# Side-chain preferences of an antibody Fv modelled against a DUF952 protein

The starting design is an antibody Fv set against a DUF952 domain-containing protein from Anaerolinea. All structures and binding outcomes described here are computed, not measured. Residues are numbered sequentially along each chain.

Target: MILFHILTASDWERARVEGTYRPESLNHEGFIHFSMRDQLLRVANTLFQGKRDLVVIEVESALLQAPLHLEPPLEGGRELFPHLYGALNLDAVRAVGRLSPEGDGAFVRFPDLHPISTHG

Starting design: VH: QVQLVQSGAEVAKPGTSVKLSCKASGYNINIGPMQWVKQRPGQGLEWIGTIETYYGKTGYAQKFQGKATLTADKSSKTVYMHLSSLASEDSAVYYCARLALPRTSGFDYWGQGTSVTVSS VL: DIVMTQSHLSMSTSLGDPVSITCKASQDVYDFVAWYQQKPGQSPRRLIYSASNRDIGVPDRFTGSGAGTDFTFTISSVQAEDLAVYYCQQLFDGPRTFGGGTKLEIK

Here is the predicted structure of the unmutated complex.
Amino acid sequence: MILFHILTASDWERARVEGTYRPESLNHEGFIHFSMRDQLLRVANTLFQGKRDLVVIEVESALLQAPLHLEPPLEGGRELFPHLYGALNLDAVRAVGRLSPEGDGAFVRFPDLHPISTHG
Amino acid sequence: QVQLVQSGAEVAKPGTSVKLSCKASGYNINIGPMQWVKQRPGQGLEWIGTIETYYGKTGYAQKFQGKATLTADKSSKTVYMHLSSLASEDSAVYYCARLALPRTSGFDYWGQGTSVTVSS
Amino acid sequence: DIVMTQSHLSMSTSLGDPVSITCKASQDVYDFVAWYQQKPGQSPRRLIYSASNRDIGVPDRFTGSGAGTDFTFTISSVQAEDLAVYYCQQLFDGPRTFGGGTKLEIK
Repeated sequence: MILFHILTASDWERARVEGTYRPESLNHEGFIHFSMRDQLLRVANTLFQGKRDLVVIEVESALLQAPLHLEPPLEGGRELFPHLYGALNLDAVRAVGRLSPEGDGAFVRFPDLHPISTHG
Repeated sequence: QVQLVQSGAEVAKPGTSVKLSCKASGYNINIGPMQWVKQRPGQGLEWIGTIETYYGKTGYAQKFQGKATLTADKSSKTVYMHLSSLASEDSAVYYCARLALPRTSGFDYWGQGTSVTVSS
Repeated sequence: DIVMTQSHLSMSTSLGDPVSITCKASQDVYDFVAWYQQKPGQSPRRLIYSASNRDIGVPDRFTGSGAGTDFTFTISSVQAEDLAVYYCQQLFDGPRTFGGGTKLEIK
């Protein structure tokens, strides 16, 4: 299953340097928020409206080391979202691309993603 | 050694309010949103609401909107429930409980309960 | 709100006999169901999560099954200490509703 995650470019760079991705949501919620392809832009417009320093990473769920669960939001709603209950191992990340809003702050285009080489 | 310790029994007059507390220990209170549950004498369990302590997000059952207000004090690891405009039907035992992870697993730890008696 | 219906308010059984308690959801809740035991004067205790997984320290005689809308909680050989009220709960939607409870009595 192919998953997507929105983060800042600086957080992605830090994760690449550290060799793992441990966002603050692990400390505050216990998991990392992911999106299916058809959820990505709605999440971007709901939570990241107008933000310009964002990237999207594409992750293969079969390569994840931590447990993945499809769960509804805490506040309600019946749509299930992927939640990763642990750090993201970076060898599960297949591609990255910039996520840029339009001039009015809306996200309307799925980002162009570029494959990542896992050899350094 | 997760523990949820609730405040003592309350006796209150109709039309007044009461503030109940639930102090958490043995885990990070930001992880595992706190739940509140009502049980009238001889009756079943009623879900009141949830509070996620890091962001302050709350959700309530419709029956308890305007009746119950959940707040948290992160420094003391304590969650509070304020019950307003007390009436005889508010006489019950009130439990706090931790939402397990993953969040679809139910409530894994419960407080001892606080009895509220509304009498003239 | 999703309604969880336990059709029996009470059930009587004999020591050592099996008993099954049922719970029906008003819509599909996947396997997002937990079962709780509440003994007189005590807080509820979770026994089963995700419809079929026993919590740590829960004896093997307690099992759960089902998915979607129909769920069953079974005690394979009832013991004296199993006298309690048993509740199902759905964890799919935000108002995390409970069933009405089923009181287990021993003849």

The heavy chain covers target Asn27 to Gly30 with CDR-H1 and CDR-H2, and meets target Leu74 through Pro33, Thr50, Glu52 and Arg103. Its CDR-H3 also lies against target His69, Glu71 and Tyr85. Light-chain Tyr30, Phe32 and Phe92 gather around target Leu80, while light-chain Asp93 forms a salt bridge with target Arg78. Each round is compared with the parent sequence, the best design up to that point.

## 1. Heavy-chain Arg103→Pro and light-chain Tyr30→Asn

The predicted affinity of this variant comes out far behind that of the parent sequence, and no reliable pose emerges. In the parent, heavy-chain Arg103 rests against target Phe31 and Leu74 and hydrogen-bonds through its backbone to target Glu71 and Tyr85, while light-chain Tyr30 touches target Leu80. Proline lacks both arginine's reach and a backbone NH, and asparagine offers little nonpolar surface, so either mutation could be responsible.

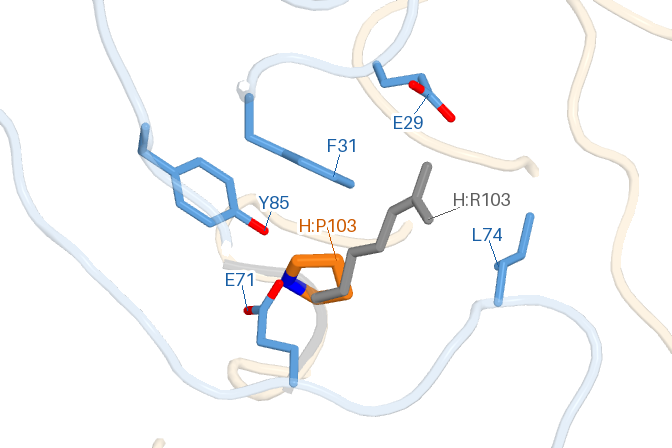
Heavy-chain Arg103→Pro laid onto the parent's pose, with the old side chain gray, the new one orange, and target Phe31, Glu71, Leu74 and Tyr85 among the residues in blue. Throughout, dashed lines are the polar contacts of just the one model drawn; the text goes by what most predictions agree on, which may be fewer bonds.

## 2. Light-chain Gln27→Tyr

In the Gln27→Tyr variant, predicted recognition of the target improves. The glutamine hydrogen-bonds to target Arg78, whereas the tyrosine packs against it. An aromatic ring can lie along an arginine's aliphatic stem or charged head, which may be worth more than an exposed hydrogen bond that competes with water. The variant becomes the parent sequence.

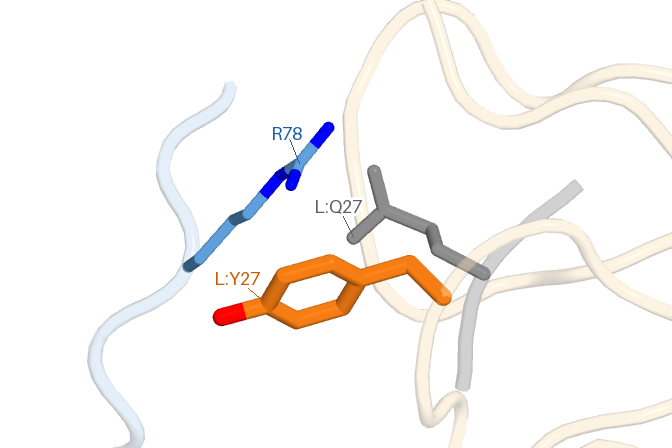
Light-chain Gln27→Tyr beside target Arg78.

## 3. Heavy-chain Asn30→Asp and light-chain Phe32→Trp

The model indicates that these mutations leave the interface about as strong as before. The heavy-chain aspartate rests on target His28, which the asparagine only grazes, and the light-chain tryptophan meets target Leu80 as the phenylalanine does. Light-chain Asp93 loses a hydrogen bond to the backbone of target Gly77. Small gains and losses may cancel, and neither mutation is retained.

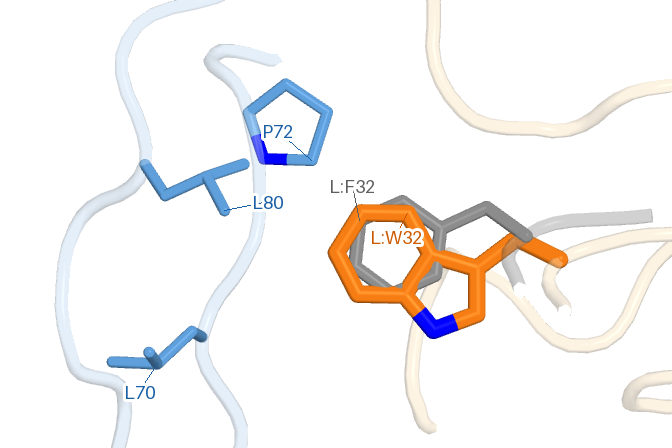
Light-chain Phe32→Trp with target Leu70, Pro72 and Leu80.

## 4. Heavy-chain Tyr54→Ser

In essence, Tyr54→Ser leaves predicted binding as it was. The tyrosine both contacts and hydrogen-bonds to target His28. Serine keeps the contact and bonds to that residue's backbone instead, while heavy-chain Tyr55 now also rests on the histidine. A large ring therefore seems dispensable here. The parent sequence is unchanged.

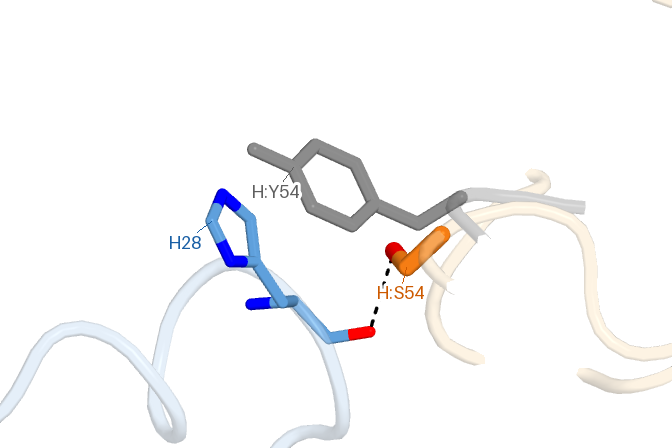
Heavy-chain Tyr54→Ser beside target His28.

## 5. Heavy-chain Tyr54→Leu and light-chain Tyr30→Phe

This variant's modelled affinity is lower than that of the parent sequence. The heavy-chain leucine still touches target His28 but cannot hydrogen-bond to it, and heavy-chain Ile31 loses contact with target Gly30. The light-chain phenylalanine preserves the packing against target Leu80. Each mutation removes a hydroxyl, but the cost cannot be assigned to either, and both are discarded.

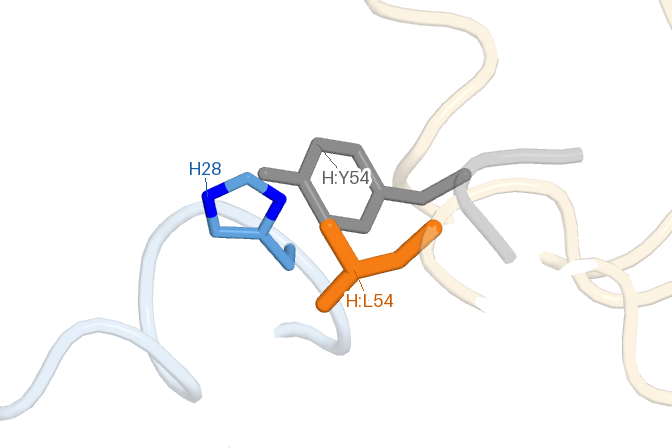
Heavy-chain Tyr54→Leu beside target His28.

## 6. Heavy-chain Tyr54→Leu and Arg103→Lys

Set against the parent sequence, this variant falls far behind in predicted affinity. Leucine again gives up the hydrogen bond to target His28. Lysine keeps the backbone bond to target Glu71 and adds contacts from Pro72 to Leu74 and at Tyr85, but lacks arginine's contact with target Phe31. Meanwhile, heavy-chain Asn28 loses its bond to target Asn27, and heavy-chain Ile31 leaves target Glu29 and Gly30.

The larger drop than in round 5 suggests that positive charge alone cannot replace arginine, although the lysine is not tested separately. The parent sequence stands.

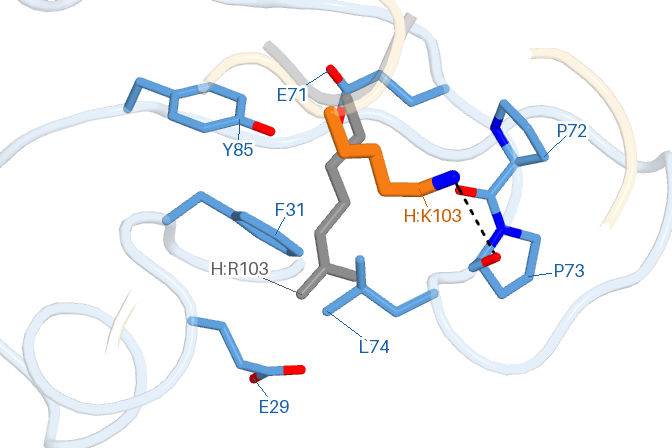
Heavy-chain Arg103→Lys with target Phe31, Glu71, Pro72, Pro73, Leu74 and Tyr85.

## 7. Heavy-chain Glu52→Arg and light-chain Arg96→Tyr

Computed recognition of the target is better in this variant than in the parent sequence. The heavy-chain arginine retains the glutamate's contact with target Leu74 and adds salt bridges to target Glu29 and Glu75. The light-chain tyrosine only brushes target Leu74, giving up the old hydrogen bond to its backbone. Heavy-chain Arg103 exchanges target Phe31 for Pro72, and light-chain Phe32 reaches target Glu71.

Replacing a negative charge with a positive one near two glutamates is a plausible source of the gain, though neither mutation is isolated. Both enter the parent sequence.

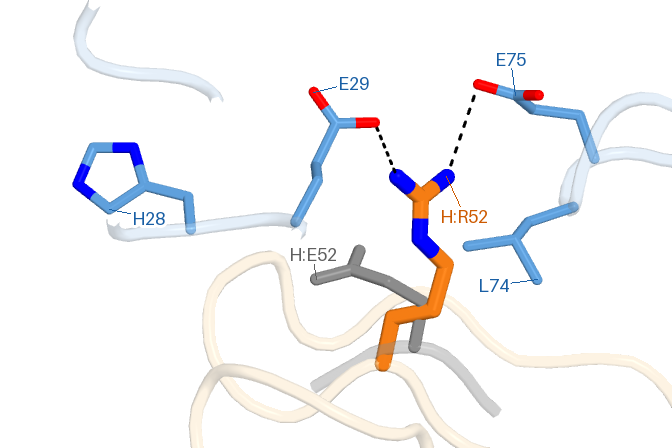
Heavy-chain Glu52→Arg with target His28, Glu29, Leu74 and Glu75.

## 8. Heavy-chain Tyr55→Arg and Pro102→Glu

According to the model, this pair greatly weakens the interface. The tyrosine's light touch on target His28 and Glu29 gives way to an arginine with no lasting contact. Glutamate hydrogen-bonds to target His69 but loses proline's packing against target Tyr85. The pose shifts, and heavy-chain Arg52, Leu101 and Arg103 lose links to target Glu29, Tyr85 and Glu71, respectively. Removing proline may loosen CDR-H3, and an acid near target Glu71 may be repelled. Neither mutation is kept.

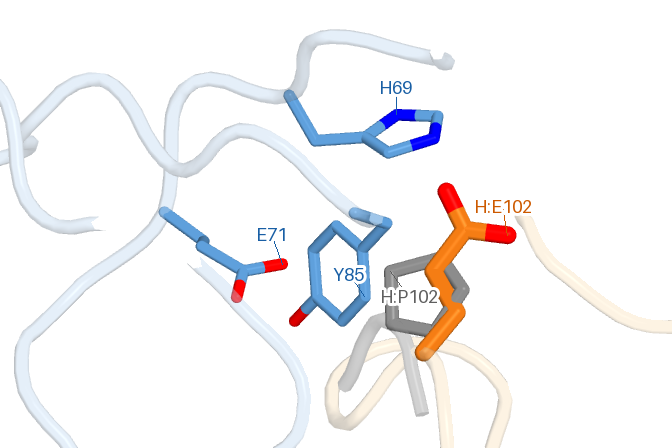
Heavy-chain Pro102→Glu with target His69, Glu71 and Tyr85.

## 9. Light-chain Phe92→Gln

The effect of Phe92→Gln is to reduce predicted binding. Phenylalanine spans target Pro72, Arg78 and Leu80, whereas glutamine reaches only Arg78, and light-chain Phe32 also loses target Glu71. New contacts from heavy-chain Arg103 and Thr104 do not compensate. The proline and leucine appear to need a nonpolar partner, and the parent sequence keeps its phenylalanine.

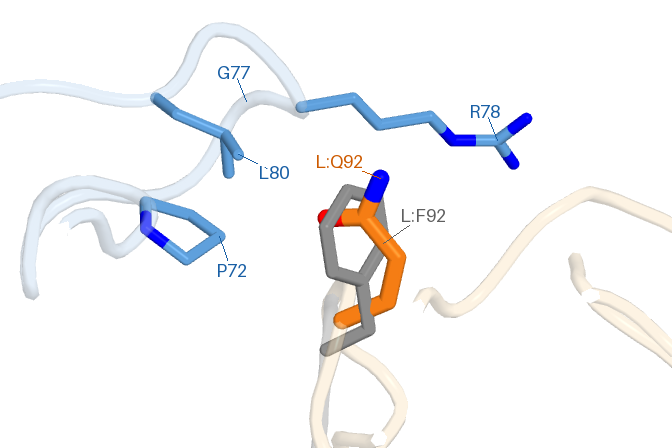
Light-chain Phe92→Gln with target Pro72, Gly77, Arg78 and Leu80.

## 10. Heavy-chain Leu101→Phe

The Leu101→Phe variant's computed affinity appears about the same as that of the parent sequence. Both side chains lie against target Tyr85, and the ring additionally reaches target Leu74. The site evidently has room for a larger hydrophobic group without rewarding it, and leucine stays.

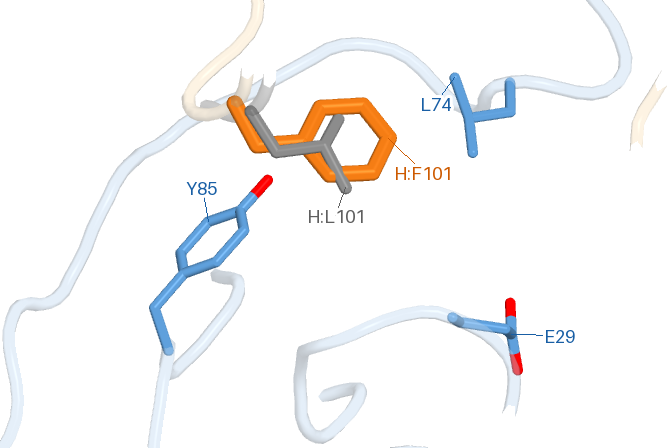
Heavy-chain Leu101→Phe with target Glu29, Leu74 and Tyr85.

## 11. Heavy-chain Leu101→Asn and Arg103→Ser

Predicted affinity for this variant comes out far below that of the parent sequence, and the model cannot place it with confidence. In the parent, the leucine contacts target Tyr85, and the arginine hydrogen-bonds to target Glu71 and to the backbone of Pro72 and Pro73. Two short polar side chains probably cannot supply that packing and reach, although their separate costs are unknown. Both are discarded.

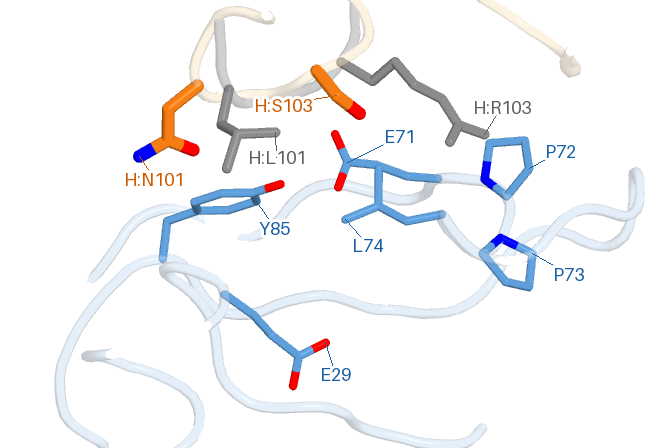
Heavy-chain Arg103→Ser and Leu101→Asn laid onto the parent's pose, with target Glu71, Pro72, Pro73, Leu74 and Tyr85.

## 12. Heavy-chain Leu101→Phe and light-chain Phe92→Tyr

Modelled recognition of the target is poorer here than in the parent sequence. The heavy-chain phenylalanine maintains contact with target Tyr85. The light-chain tyrosine keeps target Pro72, Arg78 and Leu80 and adds a hydrogen bond to the Arg78 backbone. However, light-chain Phe32 loses target Glu71 and Pro72, and heavy-chain Arg103 trades its packing on Pro72 for other contacts.

Because Leu101→Phe alone is neutral, the tyrosine is the likelier cause, perhaps because its hydroxyl disturbs the surrounding packing. The parent sequence is retained.

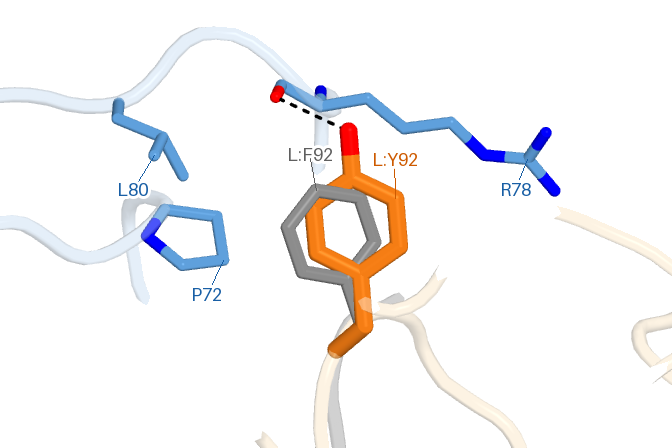
Light-chain Phe92→Tyr with target Pro72, Arg78 and Leu80.

## 13. Heavy-chain Tyr54→Phe and Leu101→Ile

The model finds the strength of the interface essentially intact. Phenylalanine stays against target His28 without the hydrogen bond, and isoleucine takes over the contact with target Tyr85. The missing bond is thus unlikely to explain round 5 by itself. Light-chain Phe32 loses the same contacts as in round 12, so that loss is also an incomplete explanation. Neither mutation is adopted.

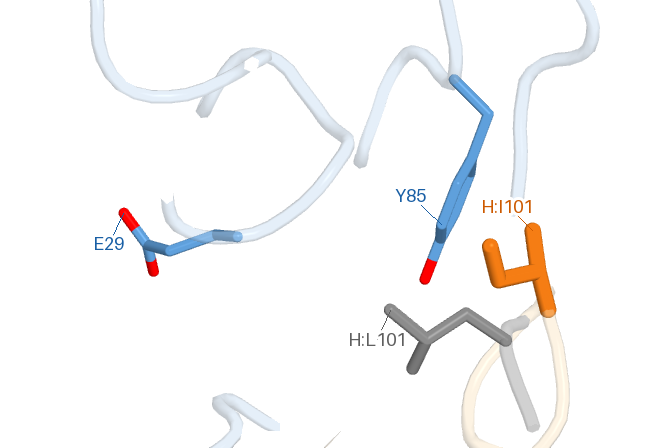
Heavy-chain Leu101→Ile with target Glu29 and Tyr85.

## 14. Heavy-chain Tyr55→Arg and Leu101→Tyr

Taken together, these mutations reduce predicted binding. Arginine again finds no stable partner where the old tyrosine skims target His28 and Glu29. The new tyrosine at position 101 touches target Leu74 and Tyr85, as phenylalanine does in round 10. The contacts do not clearly explain the decline, which could reflect the arginine or the cost of burying a hydroxyl. The parent sequence is unchanged.

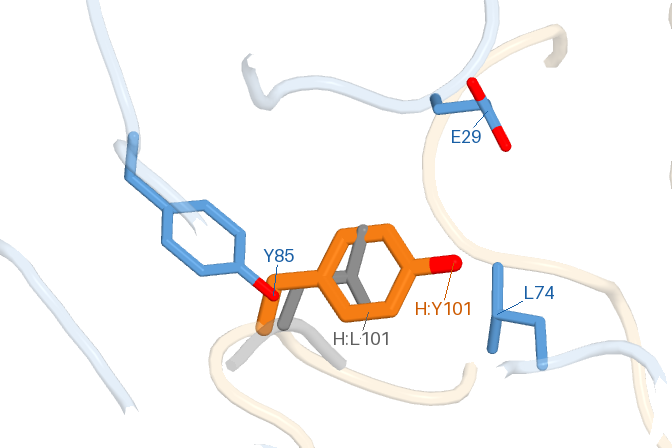
Heavy-chain Leu101→Tyr with target Glu29, Leu74 and Tyr85.

## 15. Heavy-chain Thr104→Ser and light-chain Gly94→Ile

This variant's predicted affinity is higher than that of the parent sequence. The heavy-chain serine gives up threonine's marginal contact with target Glu71. The light-chain isoleucine packs against target Gly76, where glycine makes no lasting contact. Light-chain Asp93 now touches target Gly77 and hydrogen-bonds to its backbone, and heavy-chain Arg103 rests on target Leu74. A closer fit along this glycine-containing loop may account for the gain, though the two mutations are not separated. Both are carried forward.

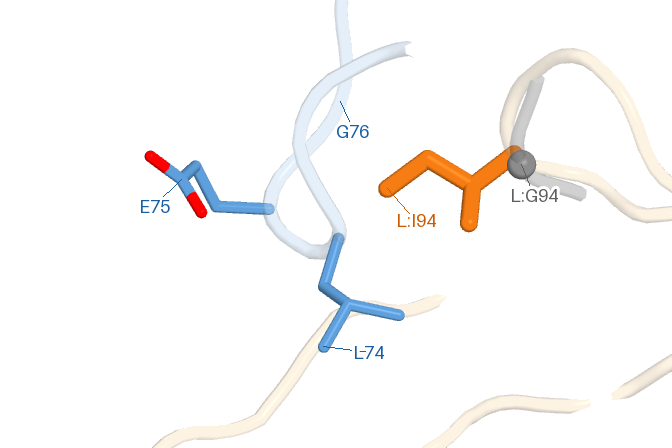
Light-chain Gly94→Ile with target Leu74, Glu75 and Gly76.

## The resulting design and the target's preferences

The best design overall is the round 15 variant, which carries heavy-chain Glu52→Arg and Thr104→Ser with light-chain Gln27→Tyr, Gly94→Ile and Arg96→Tyr. Its interface is modelled with confidence, and it is predicted to bind far better than the starting design.

Final design: VH: QVQLVQSGAEVAKPGTSVKLSCKASGYNINIGPMQWVKQRPGQGLEWIGTIRTYYGKTGYAQKFQGKATLTADKSSKTVYMHLSSLASEDSAVYYCARLALPRSSGFDYWGQGTSVTVSS VL: DIVMTQSHLSMSTSLGDPVSITCKASYDVYDFVAWYQQKPGQSPRRLIYSASNRDIGVPDRFTGSGAGTDFTFTISSVQAEDLAVYYCQQLFDIPYTFGGGTKLEIK

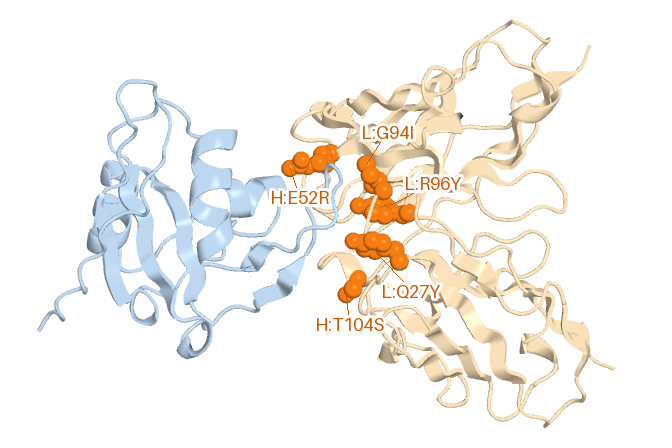
The final complex, with the target pale blue, the binder pale orange and the side chains that differ from the start shown as orange spheres.

The predictions favor a binder that closely follows the target from Glu71 to Leu80. In the heavy chain, this means Arg103 along target Glu71 to Leu74, Arg52 pairing with target Glu29 and Glu75, and Pro102 against target His69 and Tyr85. Heavy-chain position 101 accepts leucine, isoleucine or phenylalanine against target Tyr85, and position 54 accepts tyrosine, phenylalanine or serine beside target His28. In the light chain, the predictions favor Tyr27 and Asp93 around target Arg78, Phe92 across target Pro72 and Leu80, and Ile94 against target Gly76.

The clearest change to avoid is a polar group at light-chain position 92. Replacing heavy-chain Arg103 or Pro102 accompanies large predicted losses, and heavy-chain Leu54, Arg55 or a polar residue at 101, like replacement of light-chain Tyr30, appears only in poorer variants. These latter cautions rest on paired mutations, so their individual costs remain uncertain.